Mutating an antibody Fv against a mycobacterial tryptophanase

A phenylalanine, set on a helix among aspartates, is the most distinctive residue of this site on tryptophanase from Mycobacterium. The structures and binding effects described here were inferred by computation, not observed in experiments.

Target sequence: MSTSDEVTFAWALTTEAHELFTPRERAWICITLGAGDSTRVVEHLLNAIAKHELTLTDDLVDSAFDWFVGFMGTDKEPRLRALVKSLRSPPLTPPQTSADWLPRAQRVVRRVPRTR

Starting Fv: VH: DVQLQESGPSLVKPSQTLSLTCSVTGDSKRSGQRSWIRKFPGNRLEYMGFVSYNGNTYYNPSLKSRISITRDTSKNQYYLDLNSVTTEDTATYYCANRNGKYWGQGTLVTVSA VL: DIVLTQSPATLSVTPGNSVSLSCRASQSQGNYIHWYQQKSHESPRLLIKYVDFLQSGIPSRFSGSGSGTDFTLSINSVETEDFGMYFCQQRDRGSSTFGGGTKLEIK

Structure prediction before any mutation:
């Protein structure tokens, strides 16, 4: 993830998690991003989100994984892997049964077919 | 509790436009990106493209001259239009979230004279 | 365009045995490989994202590994419910491609 993309991601997290932070903490976010330390801000935001068990949108969780991929093979990987793995997202739903399969079975059992 | 459902015709004649609708429920945050994928006879999957809630699109280059993916945010509906179809476009068409977590049940579209 | 080559095309296995399914990319993928299962008459199901992150609700006998151009889905002690198609997918911020699939069937 590029530095520009990381700053954009930091702002998206700040917006989603706005209610977790005091005005002082939001000022720290702004100052630290302005100083160019966007990696530090992202990690701080994700830790706070995980600590408070805030469920993120699917898009933000995917962005967190994309951010983390840039740290694979580094000494930060174990810590950041655990962090992004701990993020809460909407649950996975079971696979759906094919529509073409079900209506034919239902017609045979429940109703006289229109042309049969 | 995001649910997706495809709808549209099951039979389309060659040279016509295939038009399908993806209806989405349970997405109160309206943050998802919606993809169209098709499965050919023989179990091969092809990624067709996506549209985001804000209107950004991606189209598979092999389809780029024929494909359009659009949305109606007020209805939470997403549309696939595939122009100038041939029998090789016969497939089961799925809408899904781009992240792969939610899939519709699929709809078989047969292209036949 | 990225080409994903899955091998073998068909894999016959006796339940209880372990298997590995291969996905090879035409270019380095930077860990943007995802795995799906599709059983007969069902929509696809996401199993693993970003090479090795198992989705919640997927049995722990499934695991993923790999880097660069070579990726593997492993199933430890195959169960009868695991038979069906398996697809790898490359998906980054823009483009996406599926592999040709591996059919896992009873021996």
């Amino acid at each position: 993830m590029s530095t520009s993309d990381e700053v954009t991601f930091a702002w998206a997290l700040t917006t989603e998690a706005h209610e977790l932070f005091t005005p002082r903490e939001r000022a720290w976010i702004c100052i630290t991003l302005g100083a160019g330390d966007s990696t530090r801000v992202v990690e701080h935001l994700l830790n706070a989100i995980a600590k408070h068990e805030l469920t993120l949108t699917d898009d933000l969780v995917d962005s967190a994984f994309d951010w983390f991929v840039g740290f694979m093979g580094t000494d930060k990987e174990p810590r950041l892997r655990a962090l992004v793995k701990s993020l809460r997202s909407p649950p996975l739903t079971p696979p759906q049964t094919s529509a073409d399969w079900l209506p034919r079975a239902q017609r045979v059992v429940r109703r006289v077919p229109r042309t049969r | 509790d995001v649910q997706l459902q495809e709808s549209g015709p099951s039979l389309v004649k060659p040279s016509q436009t295939l038009s399908l609708t993806c209806s989405v429920t349970g997405d109160s945050k309206r943050s998802g990106q919606r993809s169209w994928i098709r499965k050919f006879p023989g179990n091969r999957l092809e990624y067709m493209g996506f549209v985001s809630y804000n209107g950004n699109t991606y189209y598979n280059p092999s389809l780029k001259s024929r494909i359009s993916i659009t949305r109606d945010t007020s209805k939470n509906q997403y549309y696939l239009d595939l122009n100038s179809v041939t029998t090789e476009d016969t497939a089961t068409y799925y809408c899904a979230n781009r992240n792969g977590k939610y899939w519709g049940q699929g709809t078989l579209v047969t292209v036949s004279a | 365009d990225i080409v994903l080559t899955q091998s073998p095309a068909t894999l016959s296995v006796t339940p209880g045995n372990s298997v590995s399914l291969s996905c090879r990319a035409s270019q380095s993928q930077g860990n943007y490989i995802h795995w799906y299962q599709q059983k007969s008459h069902e929509s696809p199901r996401l199993l693993i994202k970003y090479v090795d992150f198992l989705q919640s609700g997927i049995p722990s006998r499934f695991s993923g590994s790999g880097s660069g151009t070579d990726f593997t889905l492993s199933i430890n002690s195959v169960e009868t419910e695991d038979f069906g198609m398996y697809f790898c997918q490359q998906r980054d911020r823009g483009s996406s491609t599926f592999g040709g699939g591996t059919k896992l069937e009873i021996k």

Antibody residues are labelled HC (heavy chain) or LC (light chain) and numbered sequentially along each chain; unlabelled residues are the target's. In the starting model, LC CDR-L2 lay against that phenylalanine, Phe65, while HC CDR-H3 reached Asp58 and the loop from Ser89 to Thr93. Each trial was made on the running best and compared with it.

Trial 1. LC Y32K replaced a CDR-L1 tyrosine that hydrogen-bonded to Asp66 and rested on Val69. The variant was a better predicted binder and became the running best. The lysine kept the Val69 contact without the hydrogen bond, and LC Arg93 lost its salt bridge to Asp66. These contacts do not explain the gain, though a positive charge may suit such an acidic helix.

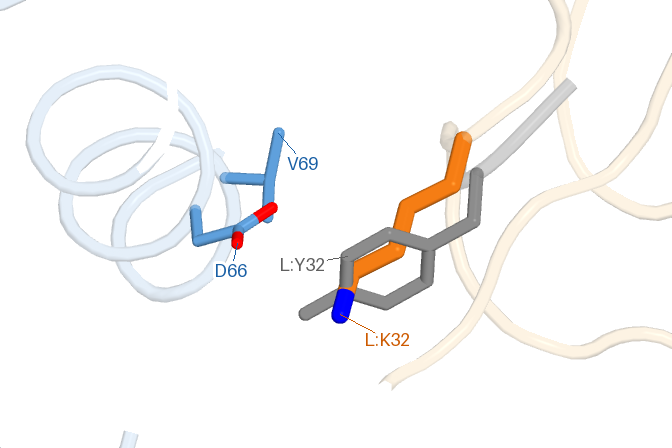
LC Y32K beside Asp66 and Val69, with the old side chain gray, the new one orange and target residues blue. Dashes in these pictures mark polar contacts in a single prediction; the text goes by what most predictions agree on, which may be fewer bonds.

Trial 2. HC G32N+K101R changed a CDR-H1 glycine that grazed Asp59 and a CDR-H3 lysine that formed a salt bridge with Asp58, hydrogen-bonded to Ser89 and the Pro90 backbone, and touched Leu92. The pair gave a better predicted binder, and both were carried forward. The asparagine still only grazed Asp59, and the arginine kept just the salt bridge. The pose shifted, letting HC Arg30 form a backbone hydrogen bond with Asp58. Neither mutation can be credited separately.

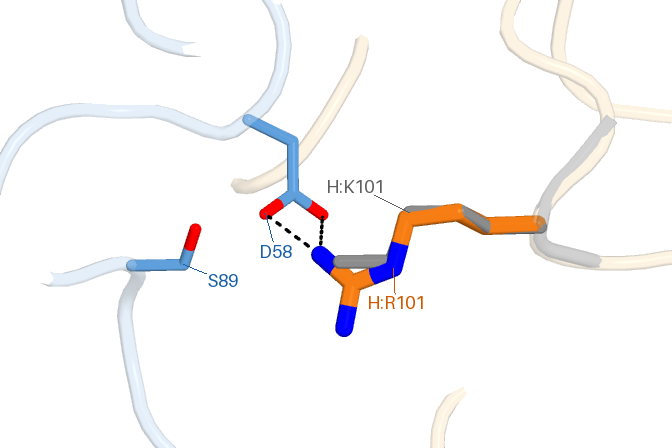
HC K101R with Asp58 and Ser89, the old binder laid onto the new pose.

Trial 3. HC D27N removed a charge from a CDR-H1 position with no stable target contact. Predicted binding was about the same, so the running best stood. The asparagine made no stable contact either, and the shifted pose tolerated the loss of hydrogen bonds from HC Arg30 and HC Tyr102 to Asp58.

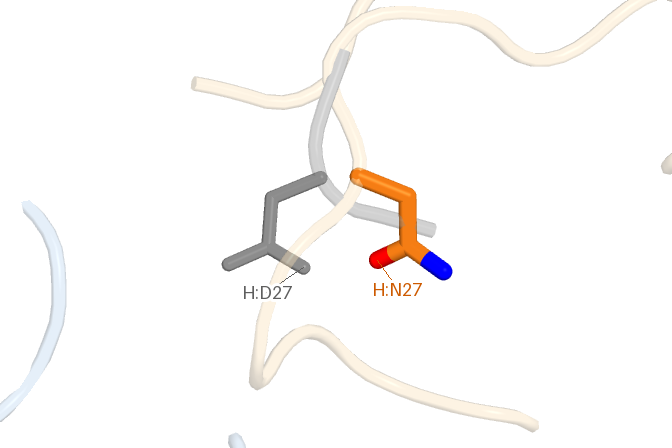
HC D27N, the old binder laid onto the new pose, with no target residue close enough to draw.

Trial 4. LC Y50L replaced a CDR-L2 tyrosine that hydrogen-bonded to Asp62 and lay across Asp62, Phe65, Asp66 and Val69. The result was a far poorer predicted binder and was discarded. It could not be placed on the target with confidence. Leucine offers neither a flat ring nor a hydroxyl, and this partly greasy, partly acidic surface probably favors both.

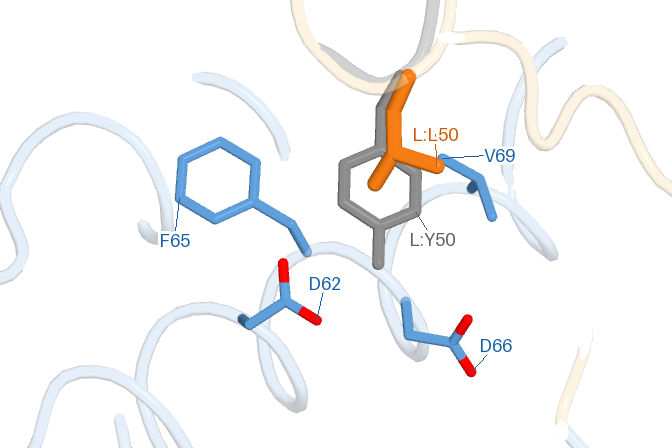
LC Y50L laid onto the earlier pose, with Asp62, Phe65, Asp66 and Val69.

Trial 5. LC Y50F removed only the hydroxyl from that tyrosine, its link to Asp62. This made a poorer predicted binder, which was not kept. Phenylalanine covered the same residues without the hydrogen bond, and HC CDR-H1 lost contacts as the pose moved. The milder loss relative to leucine suggests that ring and hydroxyl each contributed.

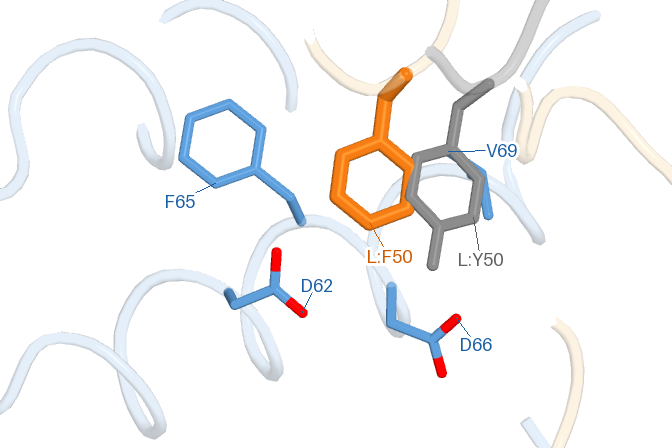
LC Y50F with Asp62, Phe65, Asp66 and Val69.

Trial 6. LC G30A added a methyl group to a CDR-L1 glycine that had no lasting target contact. The variant was a comparable predicted binder, and the glycine stayed. Alanine only brushed Val69, probably burying too little surface to matter.

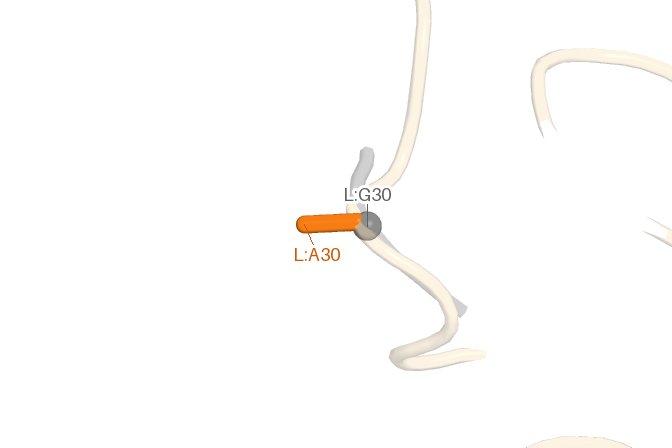
LC G30A, with no target residue close enough to draw.

Trial 7. HC S31A+LC Y50K changed a CDR-H1 serine hydrogen-bonded to Asp59, together with the tyrosine spanning Asp62 to Val69. A far poorer predicted binder resulted, and both mutations were dropped. No reliable pose emerged. Losing the ring is the likelier cause, given the leucine result, but the two effects were not separated.

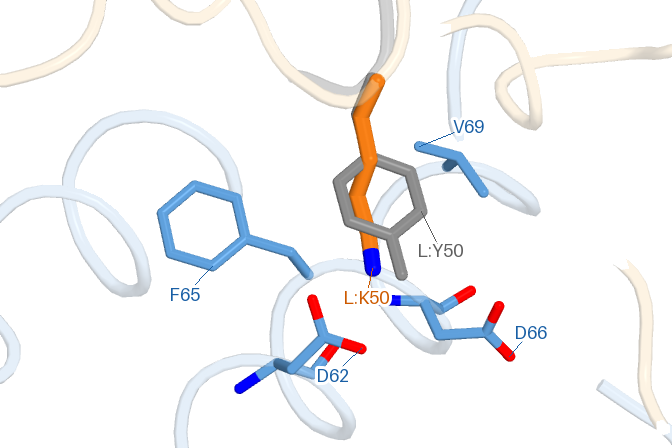
LC Y50K laid onto the earlier pose, with Asp62, Phe65, Asp66 and Val69.

Trial 8. LC Y50V put a short, branched side chain in place of the tyrosine that covered Phe65 and bonded to Asp62. It produced a far poorer predicted binder, so the tyrosine remained. Valine touched Phe65 and Val69 but reached neither Asp62 nor Asp66, and the pose shifted. Hydrophobic contact alone was apparently not enough.

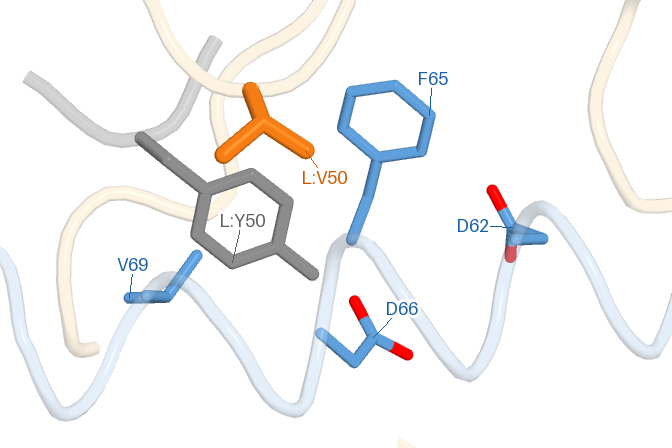
LC Y50V with Asp62, Phe65, Asp66 and Val69.

Trial 9. HC R30T replaced a CDR-H1 arginine that shared a backbone hydrogen bond with Asp58, leaned on Pro90 and bonded to the Pro91 backbone. Predicted binding hardly changed, and the mutation was left out. Threonine only skimmed Asp58, but HC Asn99 gained a hydrogen bond to Asp58 and HC Tyr102 switched from Asp58 to the Pro91 backbone. This rearrangement may have compensated.

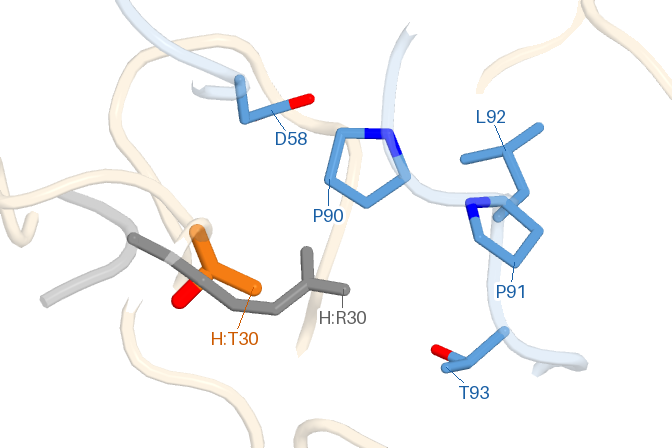
HC R30T with Asp58, Pro90, Pro91, Leu92 and Thr93.

Trial 10. LC N31V replaced a CDR-L1 asparagine that rested against Met72. The variant proved a far poorer predicted binder and was set aside. Valine held no stable target contact, and the pose moved. Although a hydrophobic residue might seem a natural partner for methionine, valine's branching close to the backbone may have disturbed the loop.

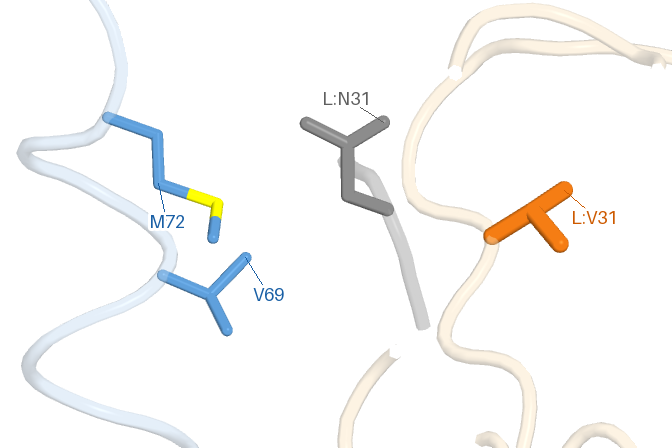
LC N31V with Val69 and Met72.

Trial 11. HC N99Y enlarged a CDR-H3 asparagine that sat against Asp62. The design was a poorer predicted binder and went no further. The tyrosine touched both Asp59 and Asp62, but LC Tyr50 lost its hydrogen bond and packing with Asp62. The bulky ring probably crowded out a more valuable interaction.

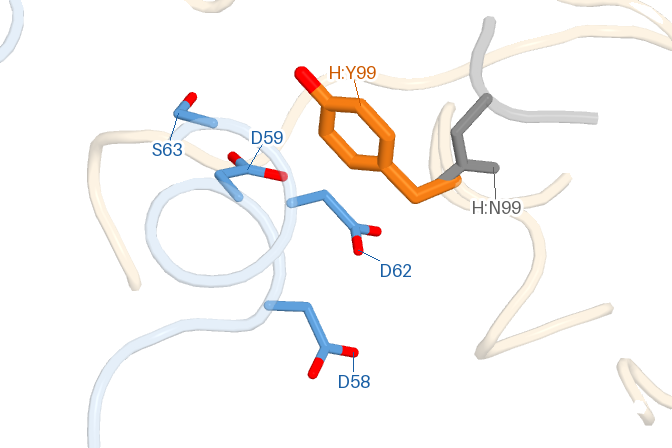
HC N99Y with Asp58, Asp59, Asp62 and Ser63.

Trial 12. LC K32N replaced the CDR-L1 lysine, which in the running best formed a salt bridge with Asp66 and lay on Val69. This gave a far poorer predicted binder, so the lysine stayed. Asparagine hydrogen-bonded to Asp66 but lost Val69, and the HC contacts rearranged. Since both tyrosine and asparagine trailed lysine, the position seems to favor positive charge combined with reach.

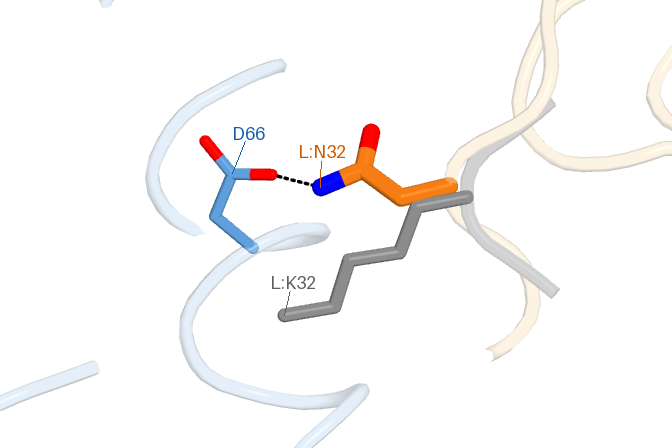
LC K32N with Asp66, the old binder laid onto the new pose.

Trial 13. HC Q33S shortened a CDR-H1 glutamine that made only glancing contact with Asp59. The variant was a better predicted binder and took over as the running best. Serine hydrogen-bonded to Asp59 through both its backbone and its hydroxyl, while HC Ser31 lost its bond to Asp59 and HC Arg30 lost contacts with Asp58 and Pro90. The smaller side chain probably let the loop settle around the aspartate.

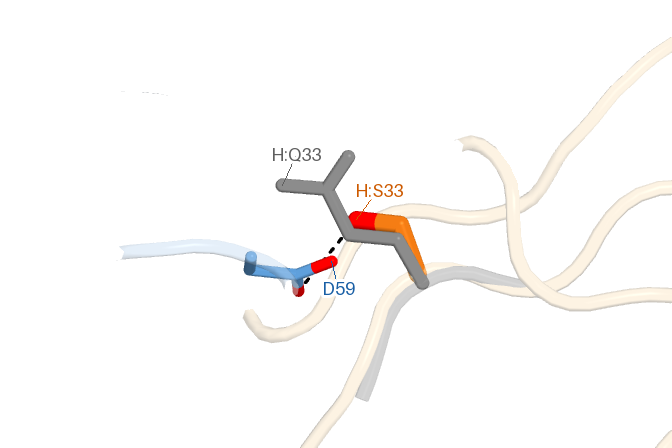
HC Q33S with Asp59, the old binder laid onto the new pose.

Trial 14. HC Y102D replaced a CDR-H3 tyrosine that hydrogen-bonded to the Pro91 backbone. The outcome was a poorer predicted binder, and the tyrosine was retained. Aspartate made no stable contact. It was probably too short to reach the loop, and its charge may have been unwelcome at an acidic site.

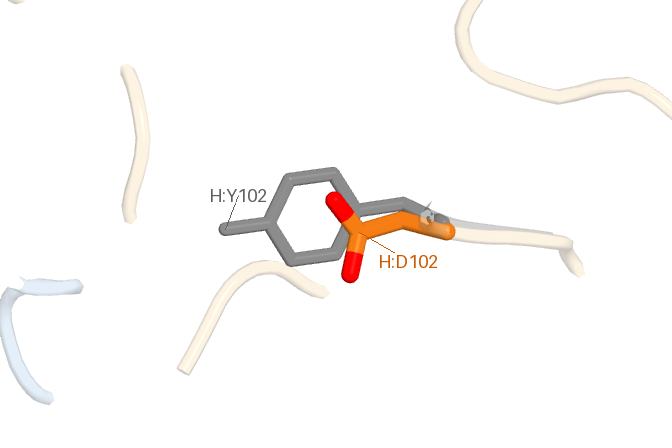
HC Y102D, the old binder laid onto the new pose, with no target residue close enough to draw.

Trial 15. HC S31R lengthened a CDR-H1 serine that now only brushed Thr57 and Asp59. It was a similar predicted binder and was not adopted. The arginine formed a salt bridge with Glu16, as did HC Lys29. Such peripheral charge pairs may add little because water competes for them.

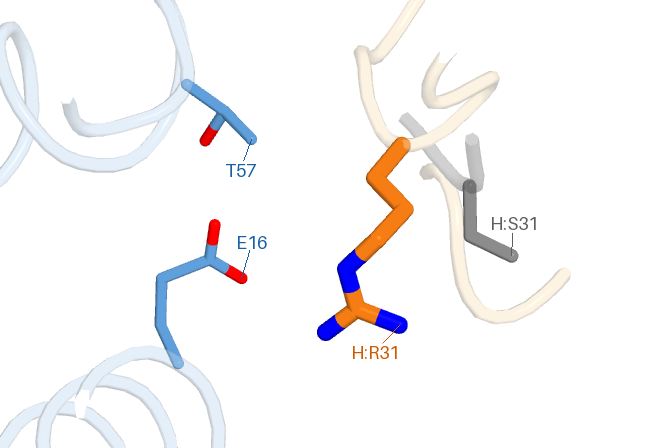
HC S31R with Glu16 and Thr57.

Trial 16. LC Y50F+D52S changed the CDR-L2 tyrosine, now bonded to both the side chain and backbone of Asp62, and a nearby aspartate paired with Arg81. Together they made a poorer predicted binder, and neither was kept. Phenylalanine preserved the packing without the hydrogen bonds, and serine scarcely reached Arg81. LC Y50F had already been unfavorable alone, so the value of the salt bridge remained uncertain.

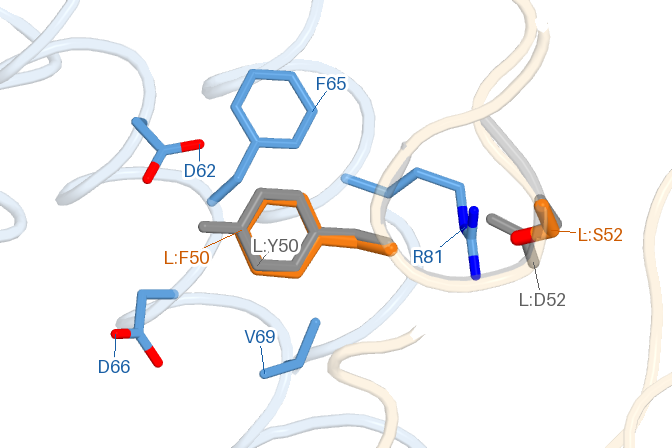
LC Y50F+D52S with Asp62, Phe65, Asp66, Val69 and Arg81, the old binder laid onto the new pose.

Trial 17. HC N99S shrank the CDR-H3 asparagine lying against Asp62. The change yielded a better predicted binder, which became the running best. Serine kept that contact and added a hydrogen bond to Asp58. In the shifted pose, HC Arg101 lost its salt bridge to Asp58, while the HC N-terminus met Pro91 and Thr93. Given the tyrosine result, a small polar side chain seems to fit best between these aspartates.

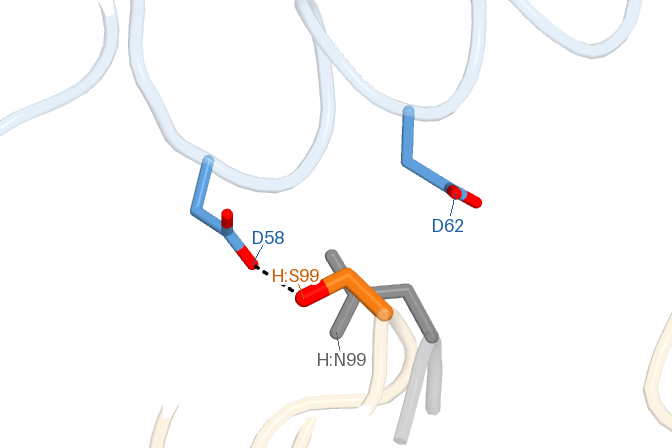
HC N99S with Asp58 and Asp62.

Trial 18. LC G30D put a negative charge at the CDR-L1 glycine, which just grazed Val69. Predicted binding was essentially unchanged, and the running best stood. The aspartate also only grazed Val69, while LC Asn31 gained contact with it. As with alanine, the side chain probably lay too far out to matter.

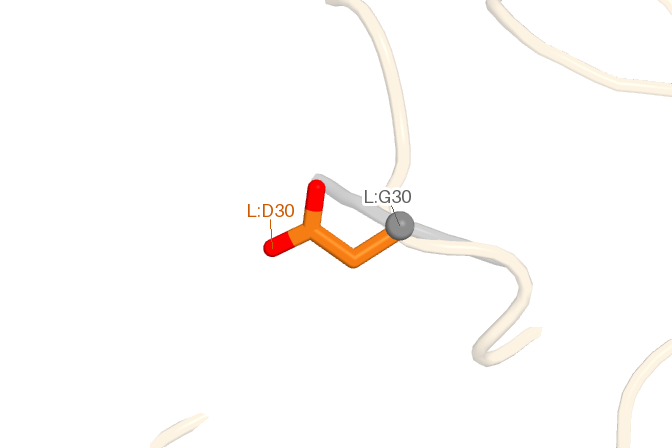
LC G30D, with no target residue close enough to draw.

The overall best came from trial 17 and carried HC G32N+Q33S+N99S+K101R and LC Y32K. It was a far better predicted binder than the starting Fv, with a confidently modelled interface.

Final Fv: VH: DVQLQESGPSLVKPSQTLSLTCSVTGDSKRSNSRSWIRKFPGNRLEYMGFVSYNGNTYYNPSLKSRISITRDTSKNQYYLDLNSVTTEDTATYYCANRSGRYWGQGTLVTVSA VL: DIVLTQSPATLSVTPGNSVSLSCRASQSQGNKIHWYQQKSHESPRLLIKYVDFLQSGIPSRFSGSGSGTDFTLSINSVETEDFGMYFCQQRDRGSSTFGGGTKLEIK

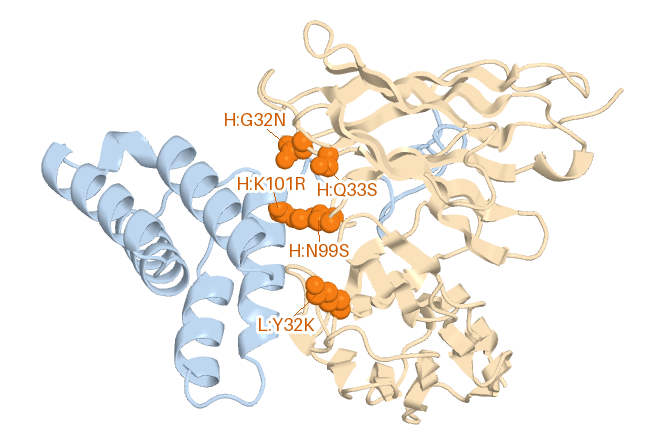
The final complex, with the target pale blue, the binder pale orange and side chains that differ from the start as orange spheres.

The predictions favor a binder that covers the hydrophobic patch around Phe65 while satisfying the neighboring aspartates. LC position 50 wants tyrosine, with its ring on Phe65 and Val69 and its hydroxyl at Asp62. LC position 32 favors lysine for Asp66 and Val69, and LC position 31 asparagine beside Met72. Small hydroxyl-bearing side chains suit HC positions 33 and 99, facing Asp59 and Asp58, while HC Tyr102 reaches the proline-rich loop. LC Phe53 on Phe65 and Phe68, and HC Arg98 and LC Arg91 paired with Asp62, also support the modelled interface, though they were never varied.

The predictions argue against replacing LC Tyr50, and against bulk at HC position 99, valine at LC position 31, a short neutral residue at LC position 32 and aspartate at HC position 102. The substitutions tried singly at HC positions 27, 30 and 31 and LC position 30 offered no predicted gain, even when they added a salt bridge.